Researcher: The target is a DUF4178 domain-containing protein from Pseudomonadota: MQIVLERGVDDIVFGMTEAELVTLLGEPDKVESDSEYGITRLFYYKRKLVLNIEDSNDSCLGWLEVHNHQARWLGLNPWTLAPDILLARLGHYLHDTYAVDDYGGMESYNFDRYWLELQYVLGDLSAFNFGVTYGADDRPLWPPR

The starting binder is an antibody Fv: VH: QVQLQQSRAELARPGASVKMSCKASGYTSPGDRMQWVKQRPGQALEWIGYIRPGYGLTKNNQKFKDKATLTADKSSSTAYMQLSSLTSDDSAVYYCARTGGIKSYWGQGTTLTVSS VL: DIVLTQSPAILSVTPGDSVSLSCRASQSVGNNLHWYQQRSHESPRLLITYATDLASGIPSRFSGNGSGTDFTLNINSVETEDFGMYFCQQFLRSPRTFGGGTKLEIK

Modelled complex:
Amino acid sequence: MQIVLERGVDDIVFGMTEAELVTLLGEPDKVESDSEYGITRLFYYKRKLVLNIEDSNDSCLGWLEVHNHQARWLGLNPWTLAPDILLARLGHYLHDTYAVDDYGGMESYNFDRYWLELQYVLGDLSAFNFGVTYGADDRPLWPPR
Amino acid sequence: QVQLQQSRAELARPGASVKMSCKASGYTSPGDRMQWVKQRPGQALEWIGYIRPGYGLTKNNQKFKDKATLTADKSSSTAYMQLSSLTSDDSAVYYCARTGGIKSYWGQGTTLTVSS
Amino acid sequence: DIVLTQSPAILSVTPGDSVSLSCRASQSVGNNLHWYQQRSHESPRLLITYATDLASGIPSRFSGNGSGTDFTLNINSVETEDFGMYFCQQFLRSPRTFGGGTKLEIK
């Protein structure tokens, strides 16, 4: 499983519709819809992925949660790196810095300009979350398919 | 362009509650934060908290934990702040704001007056 | 909580002067610092983000420097429209606190 920032995971690409994702991956194991936030979440338990379909982005995939601890980014496994090492490598790659949100038992490290979030639970990386980035016109920069 | 339109000025009695709104045009993905800021006349800005509407997560300044409740309605791109158990110390201008990268969007402010 | 201390509290200048405003954090915030301008009866306006990055639409006479705990906002050749309040805000950690402000006033 290969994470490609600003693009997606393997053949899962930002900008895909729910129908395209179901064709690619099969039926999700669970679907949660949140009409208050305009988000439909597709859960794939075996793949350990959560796909967020965003109404504000024409009901397209705009945000991915990667809970699969075997996933790789640039040949590295983020779950095997010390937190400060992973954050430094991401910071160098993006030429950017992070901010921290502390929710008690979970810390969220955010590269907000790149729509990237690392969730740590009790000091261990739990989820690698990221989304499509936006242009100067505040519209999503959908990667080519 | 993103614009933030806040609700009209409020007049309230001590002990009451008020709910203010902040409507965003061009509001975007669940990773966003809408922050709320208090400013008493001639005073510095105070950070109240933010809401992440996509996750339904909020973070309040401990100073405001029993004072301010933050909610959102993504379908109307509107964030809300409810202030409870009002006192004269709650008389202020309240701003909503979204700042991301080199861009910042601030509402025009909502004035709250609490008088007996 | 990270406390931001701004100095001076009041800075009286003549248009055309160049000035520097200080913001000091009680602990390191890296470069996670905003500078805002607030004119009388207006909402705050972002001038600088990430300590040094000029915000969209802001004139080049504004600049920021510093990292960690010590930050400076520079205004090169103050114009009459620049008088008002200036605030720093850290956004490394919640609560995302503000400094007490510096009032830039005409001498």

How does it sit?

Modeller: The structures and outcomes alike are computed estimates that would need experimental confirmation. Numbering runs sequentially along each chain, with binder residues marked HC (heavy) or LC (light) and target residues unmarked.

The binder covers acid-rich strands and neighbouring loops. HC Arg33 forms salt bridges with Asp101 and Asp112, and HC Arg52 with Glu117. CDR-H1 rests against Trp115 and Tyr134, while CDR-H3 reaches Asp138. The light chain follows Thr97 to Asp101 and meets Arg113.

Researcher: Were the binder to carry HC Tyr55→Phe, how would it fare?

Modeller: Likely on par with the start, which we keep. This CDR-H2 ring still lies against Trp63 but loses its hydrogen bond there, so the hydroxyl seems dispensable.

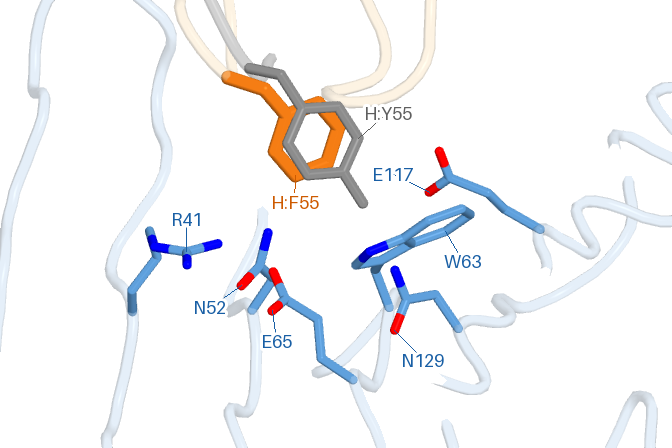
HC Tyr55→Phe near Trp63 and Glu65, with the old side chain gray, the new one orange and target residues blue. Only one of the repeated predictions is pictured each time, with dashes for its possible hydrogen bonds; a bond that most other predictions lack is treated as absent in the text.

Researcher: Does HC Tyr50→Arg/LC Tyr50→Phe weaken or strengthen the grip?

Modeller: It is predicted to weaken it greatly. HC Tyr50 in CDR-H2 hydrogen-bonds to Asp101 and Tyr103, and LC Tyr50 in CDR-L2 leans on Arg113. The mutant has no reliable modelled pose, so neither mutation can be singled out.

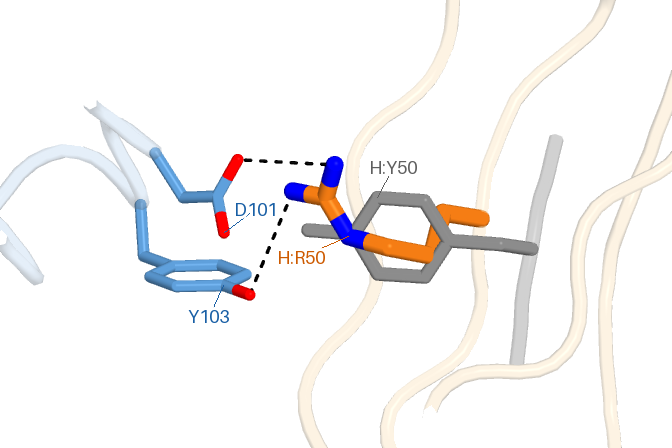
HC Tyr50→Arg beside Asp101 and Tyr103.

Researcher: Tell me whether HC Gly31→Met affects binding.

Modeller: It seems to: predicted binding improves, making this the best design so far. Glycine in CDR-H1 only grazes Trp115, whereas methionine nestles among Trp63, Asn110, Asp112, Trp115 and Leu116. Its flexible, nonpolar side chain probably fills a vacant pocket.

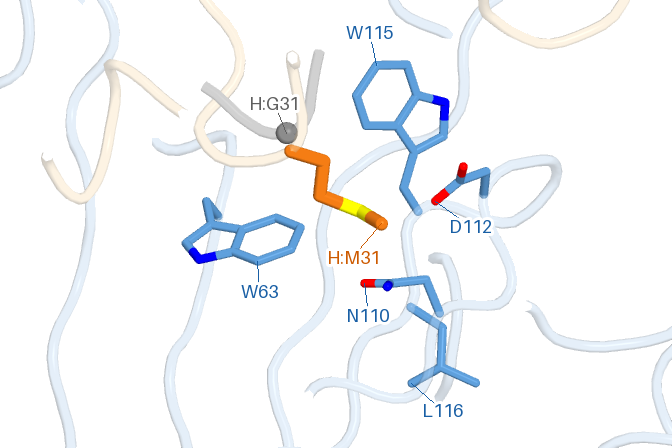
HC Gly31→Met among Trp63, Asn110, Asp112, Trp115 and Leu116.

Researcher: Does LC Leu92→Arg weaken binding?

Modeller: No, predicted binding looks unaffected, and we keep leucine. This CDR-L3 position retains its backbone hydrogen bond with Val100, and arginine adds packing and a hydrogen bond at Tyr98. Other contacts shift, including a lost salt bridge between LC Arg96 and Asp101, so gains and losses may cancel.

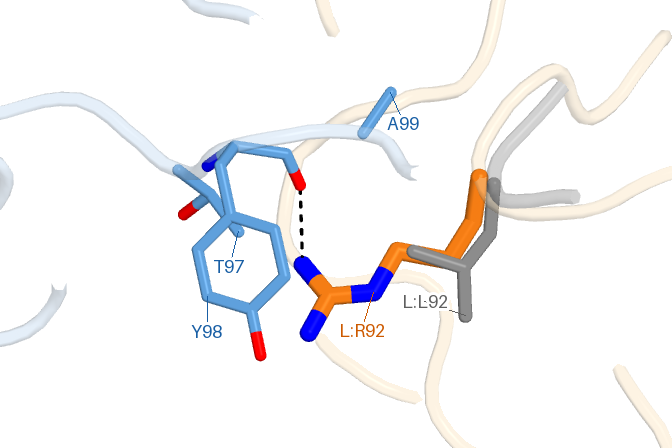
LC Leu92→Arg beside Thr97, Tyr98 and Ala99.

Researcher: How would HC Pro30→Asp/HC Tyr50→Ser fare?

Modeller: Likely far worse than the best design so far. The CDR-H1 proline rests on Trp63, while aspartate puts a negative charge near Glu54. Serine loses the tyrosine's hold on Asp101 and Tyr103. Repulsion and lost packing are both plausible causes, and this round cannot separate them.

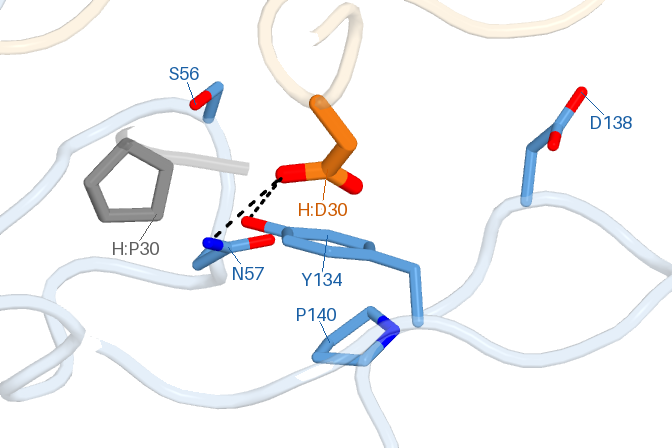
HC Pro30→Asp near Ser56, Tyr134 and Asp138, with the old binder laid onto the new pose.

Researcher: Would HC Tyr55→Lys loosen or tighten the grip?

Modeller: Neither, the predicted grip is essentially unchanged, so tyrosine stays. By now it hydrogen-bonds to Trp63 and Glu65, whereas lysine makes no lasting contact. Together with the phenylalanine result, this suggests the position contributes little.

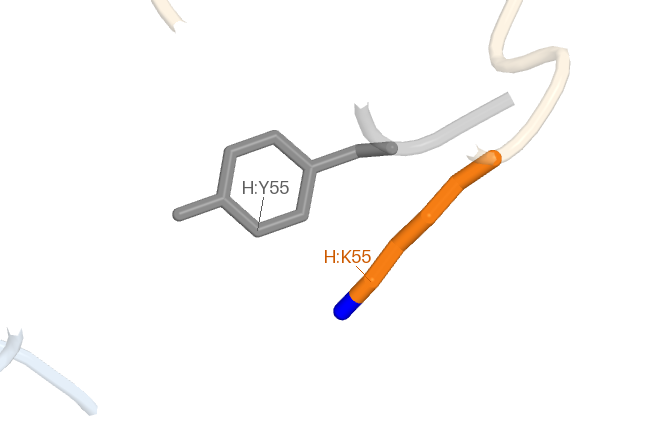
HC Tyr55→Lys, with the old binder laid onto the new pose and no target residue close enough to draw.

Researcher: Tell me whether HC Thr28→Ile makes a difference.

Modeller: It seems to: modelled binding improves, and we carry it forward. The local contacts don't explain why, since threonine only brushes Tyr37 and Ser56, and isoleucine Tyr37 and Ile39. CDR-H2 gains hydrogen bonds to Asp102, Tyr103 and Asn129, but those also appear with LC Leu92→Arg without benefit.

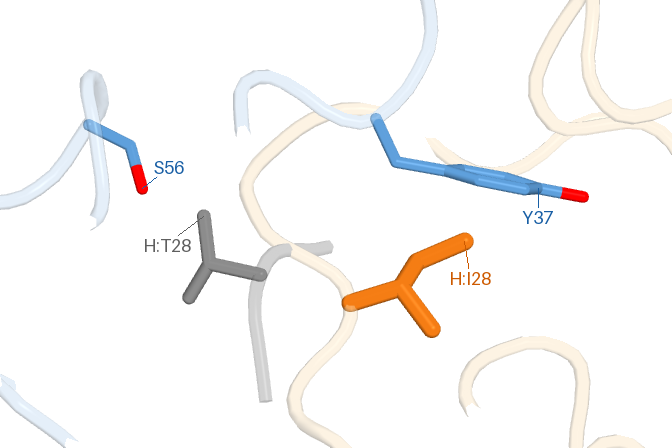
HC Thr28→Ile near Tyr37 and Ser56.

Researcher: Does HC Gly101→Tyr weaken binding?

Modeller: Yes, it is predicted to, so glycine stays. This CDR-H3 residue sits just off Asp112, Arg113 and Trp115. Tyrosine packs against Arg113, but HC Ile102 loses that contact, HC Met31 leaves Leu116, and HC Tyr105 lets go of Asp138. The ring may crowd its neighbours out of place.

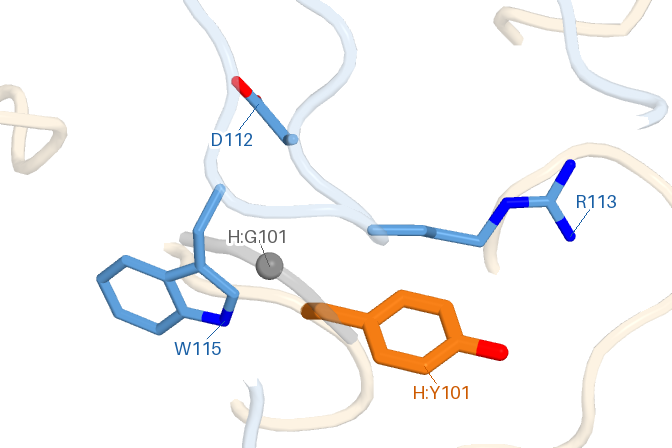
HC Gly101→Tyr near Asp112, Arg113 and Trp115.

Researcher: Were the binder to carry LC Asn32→Leu, how would it compare?

Modeller: Likely level with the best design so far, which stands. In CDR-L1, hydrogen bonds to Thr97 and the Tyr98 backbone give way to packing on Thr97 and Ala99, apparently an even trade.

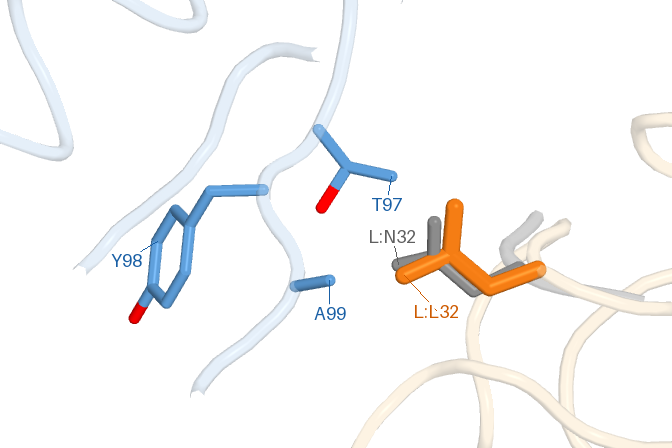
LC Asn32→Leu beside Thr97, Tyr98 and Ala99.

Researcher: Does HC Ser29→Lys/LC Leu92→Arg weaken or strengthen the grip?

Modeller: The prediction is a stronger grip, and both mutations go forward. In CDR-H1, lysine keeps serine's contact with Trp115, adds Tyr134 and forms a salt bridge with Asp138. Its long hydrocarbon stem and positive tip suit that aromatic and acidic patch. Arginine again engages Tyr98. It made no difference alone earlier, which points toward lysine, though lysine is not tested alone.

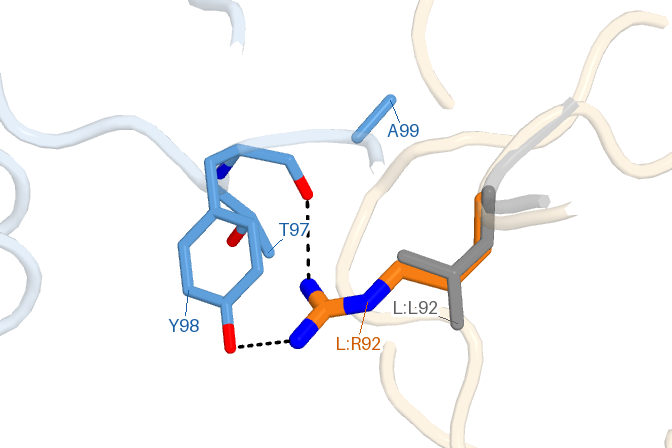
LC Leu92→Arg near Thr97, Tyr98 and Ala99.

Researcher: Tell me whether HC Arg52→Thr affects binding.

Modeller: It seems to: computed binding weakens, so arginine stays. Threonine touches Tyr103 but cannot replace this CDR-H2 residue's salt bridge to Glu117. HC Lys29 finds new partners, evidently without making up the loss.

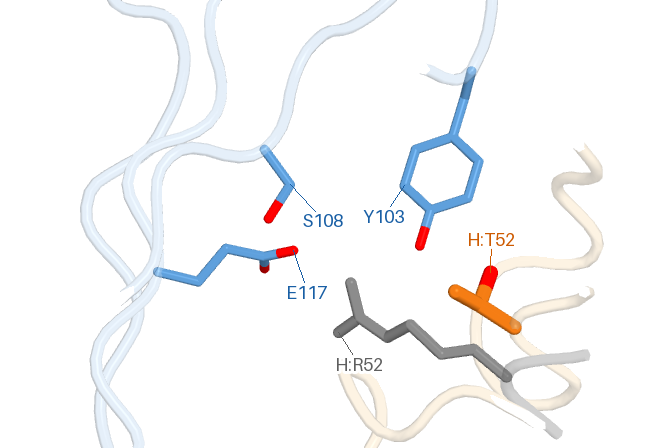
HC Arg52→Thr near Tyr103, Ser108 and Glu117.

Researcher: Does LC Asn31→Tyr weaken binding?

Modeller: No, modelled binding looks unaffected, and asparagine remains. Its hydrogen bond from CDR-L1 to Asp96 is exchanged for packing on Asp96 and a backbone hydrogen bond to Thr97. This target loop appears to accept either arrangement.

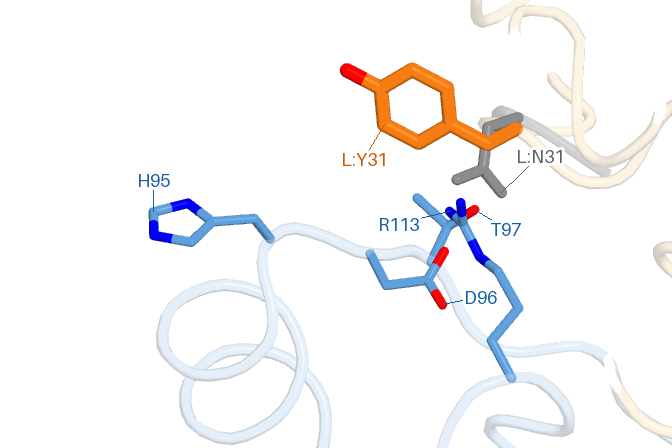
LC Asn31→Tyr near Asp96, Thr97 and Arg113.

Researcher: How would a binder with HC Tyr27→Ile/HC Gly100→Val fare?

Modeller: Likely worse than the best design so far. The CDR-H1 tyrosine covers Ile39, Glu54 and Ser56 and hydrogen-bonds to Glu54, while isoleucine keeps only Ser56. In CDR-H3, glycine skims Asp112 and Trp115, and valine finds no stable partner. HC Tyr50 also loses hydrogen bonds to Asp101 and Tyr103. Either mutation could be responsible.

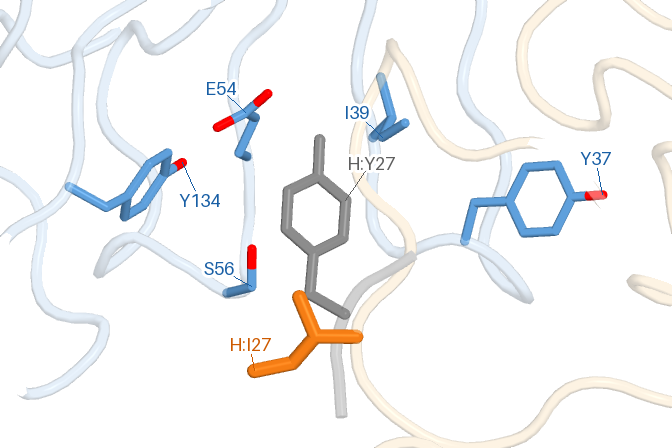
HC Tyr27→Ile near Ile39, Glu54 and Ser56.

Researcher: Would HC Arg52→Tyr loosen or tighten the grip?

Modeller: It is expected to loosen it, so arginine stays. Tyrosine packs against Tyr103 and Glu117 and hydrogen-bonds to the latter, but the salt bridge goes, as does the one between HC Arg33 and Asp112. With both neutral replacements faring worse, positive charge probably matters here.

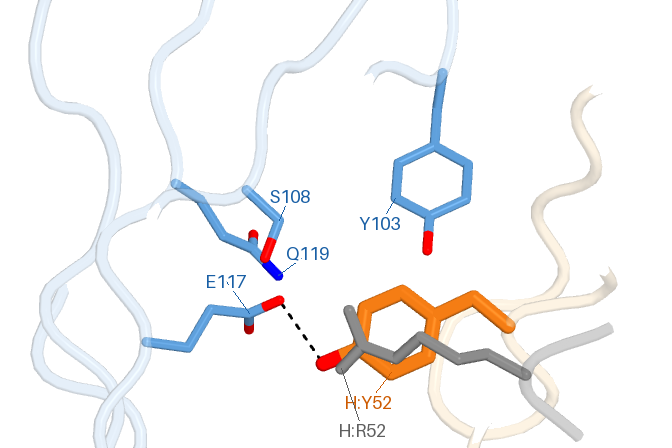
HC Arg52→Tyr near Tyr103, Glu117 and Gln119.

Researcher: Tell me whether LC Arg92→Ile affects binding.

Modeller: It doesn't appear to in the predictions, and we keep arginine. Isoleucine drops the Tyr98 contacts, while LC Arg96 regains Asp101. Leucine, arginine and isoleucine all keep the backbone bond with Val100, so the side chain seems secondary. That again points to HC Lys29 in the earlier pair.

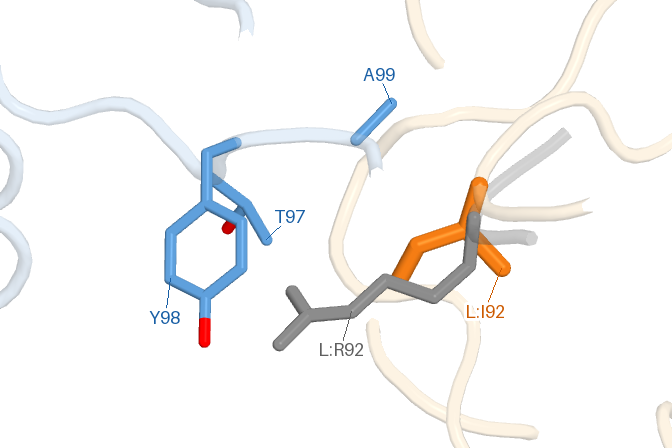
LC Arg92→Ile beside Thr97, Tyr98 and Ala99.

Researcher: Does HC Met31→Asn weaken binding?

Modeller: Yes, predicted binding falls sharply, so methionine stays. It touches Trp63, Asn110, Asp112, Trp115, Leu116 and Glu117, whereas the shorter, polar asparagine reaches only the tryptophans. HC Tyr27 also slips off Ile39 and Glu54. Like glycine, asparagine probably leaves the pocket underfilled.

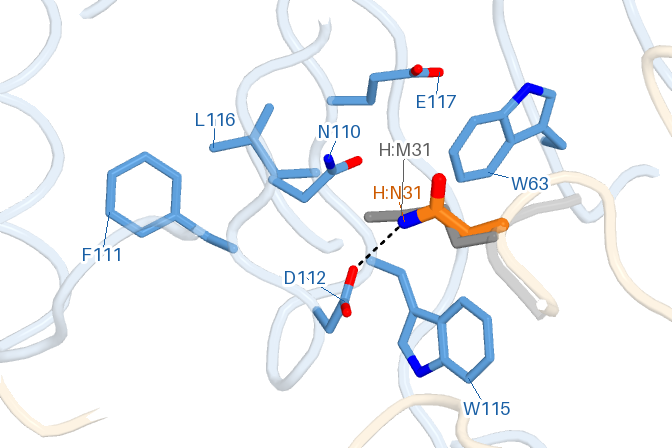
HC Met31→Asn among Trp63, Asn110, Trp115, Leu116 and Glu117.

Researcher: Which design comes out best overall?

Modeller: The one carrying HC Thr28→Ile/HC Ser29→Lys/HC Gly31→Met/LC Leu92→Arg: VH: QVQLQQSRAELARPGASVKMSCKASGYIKPMDRMQWVKQRPGQALEWIGYIRPGYGLTKNNQKFKDKATLTADKSSSTAYMQLSSLTSDDSAVYYCARTGGIKSYWGQGTTLTVSS VL: DIVLTQSPAILSVTPGDSVSLSCRASQSVGNNLHWYQQRSHESPRLLITYATDLASGIPSRFSGNGSGTDFTLNINSVETEDFGMYFCQQFRRSPRTFGGGTKLEIK

It is predicted to bind far better than the start, with a confidently modelled interface.

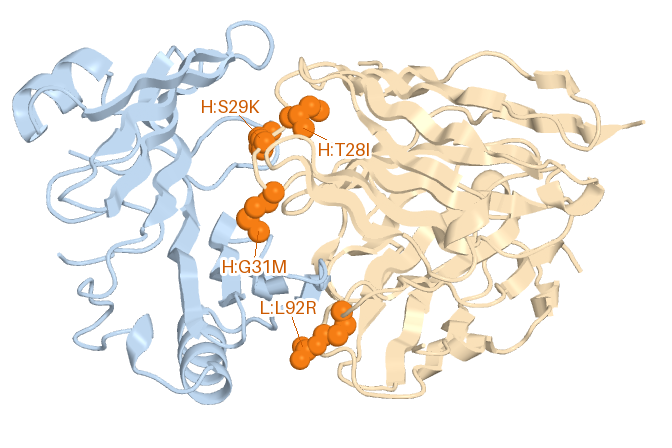
The whole final complex, with the target pale blue, the binder pale orange and side chains that differ from the start as orange spheres.

Researcher: What does this target want from a binder?

Modeller: The predictions favor a long, nonpolar side chain at HC 31, among Trp63, Trp115 and Leu116. They favor positive charges facing the target's acids: HC Arg52 at Glu117 and probably HC Lys29 at Asp138. HC Arg33 also bridges Asp101 and Asp112, though no round varies it. Isoleucine is preferred to threonine at HC 28, for unclear reasons.

HC Tyr27, HC Pro30, HC Tyr50 and HC Gly100 look worth keeping, although each changes only within a pair. HC 55, LC 31, LC 32 and LC 92 tolerate the replacements tried. The predictions argue against a short, polar residue at HC 31, a neutral one at HC 52, a bulky ring at HC 101 and, more tentatively, a negative charge near Glu54.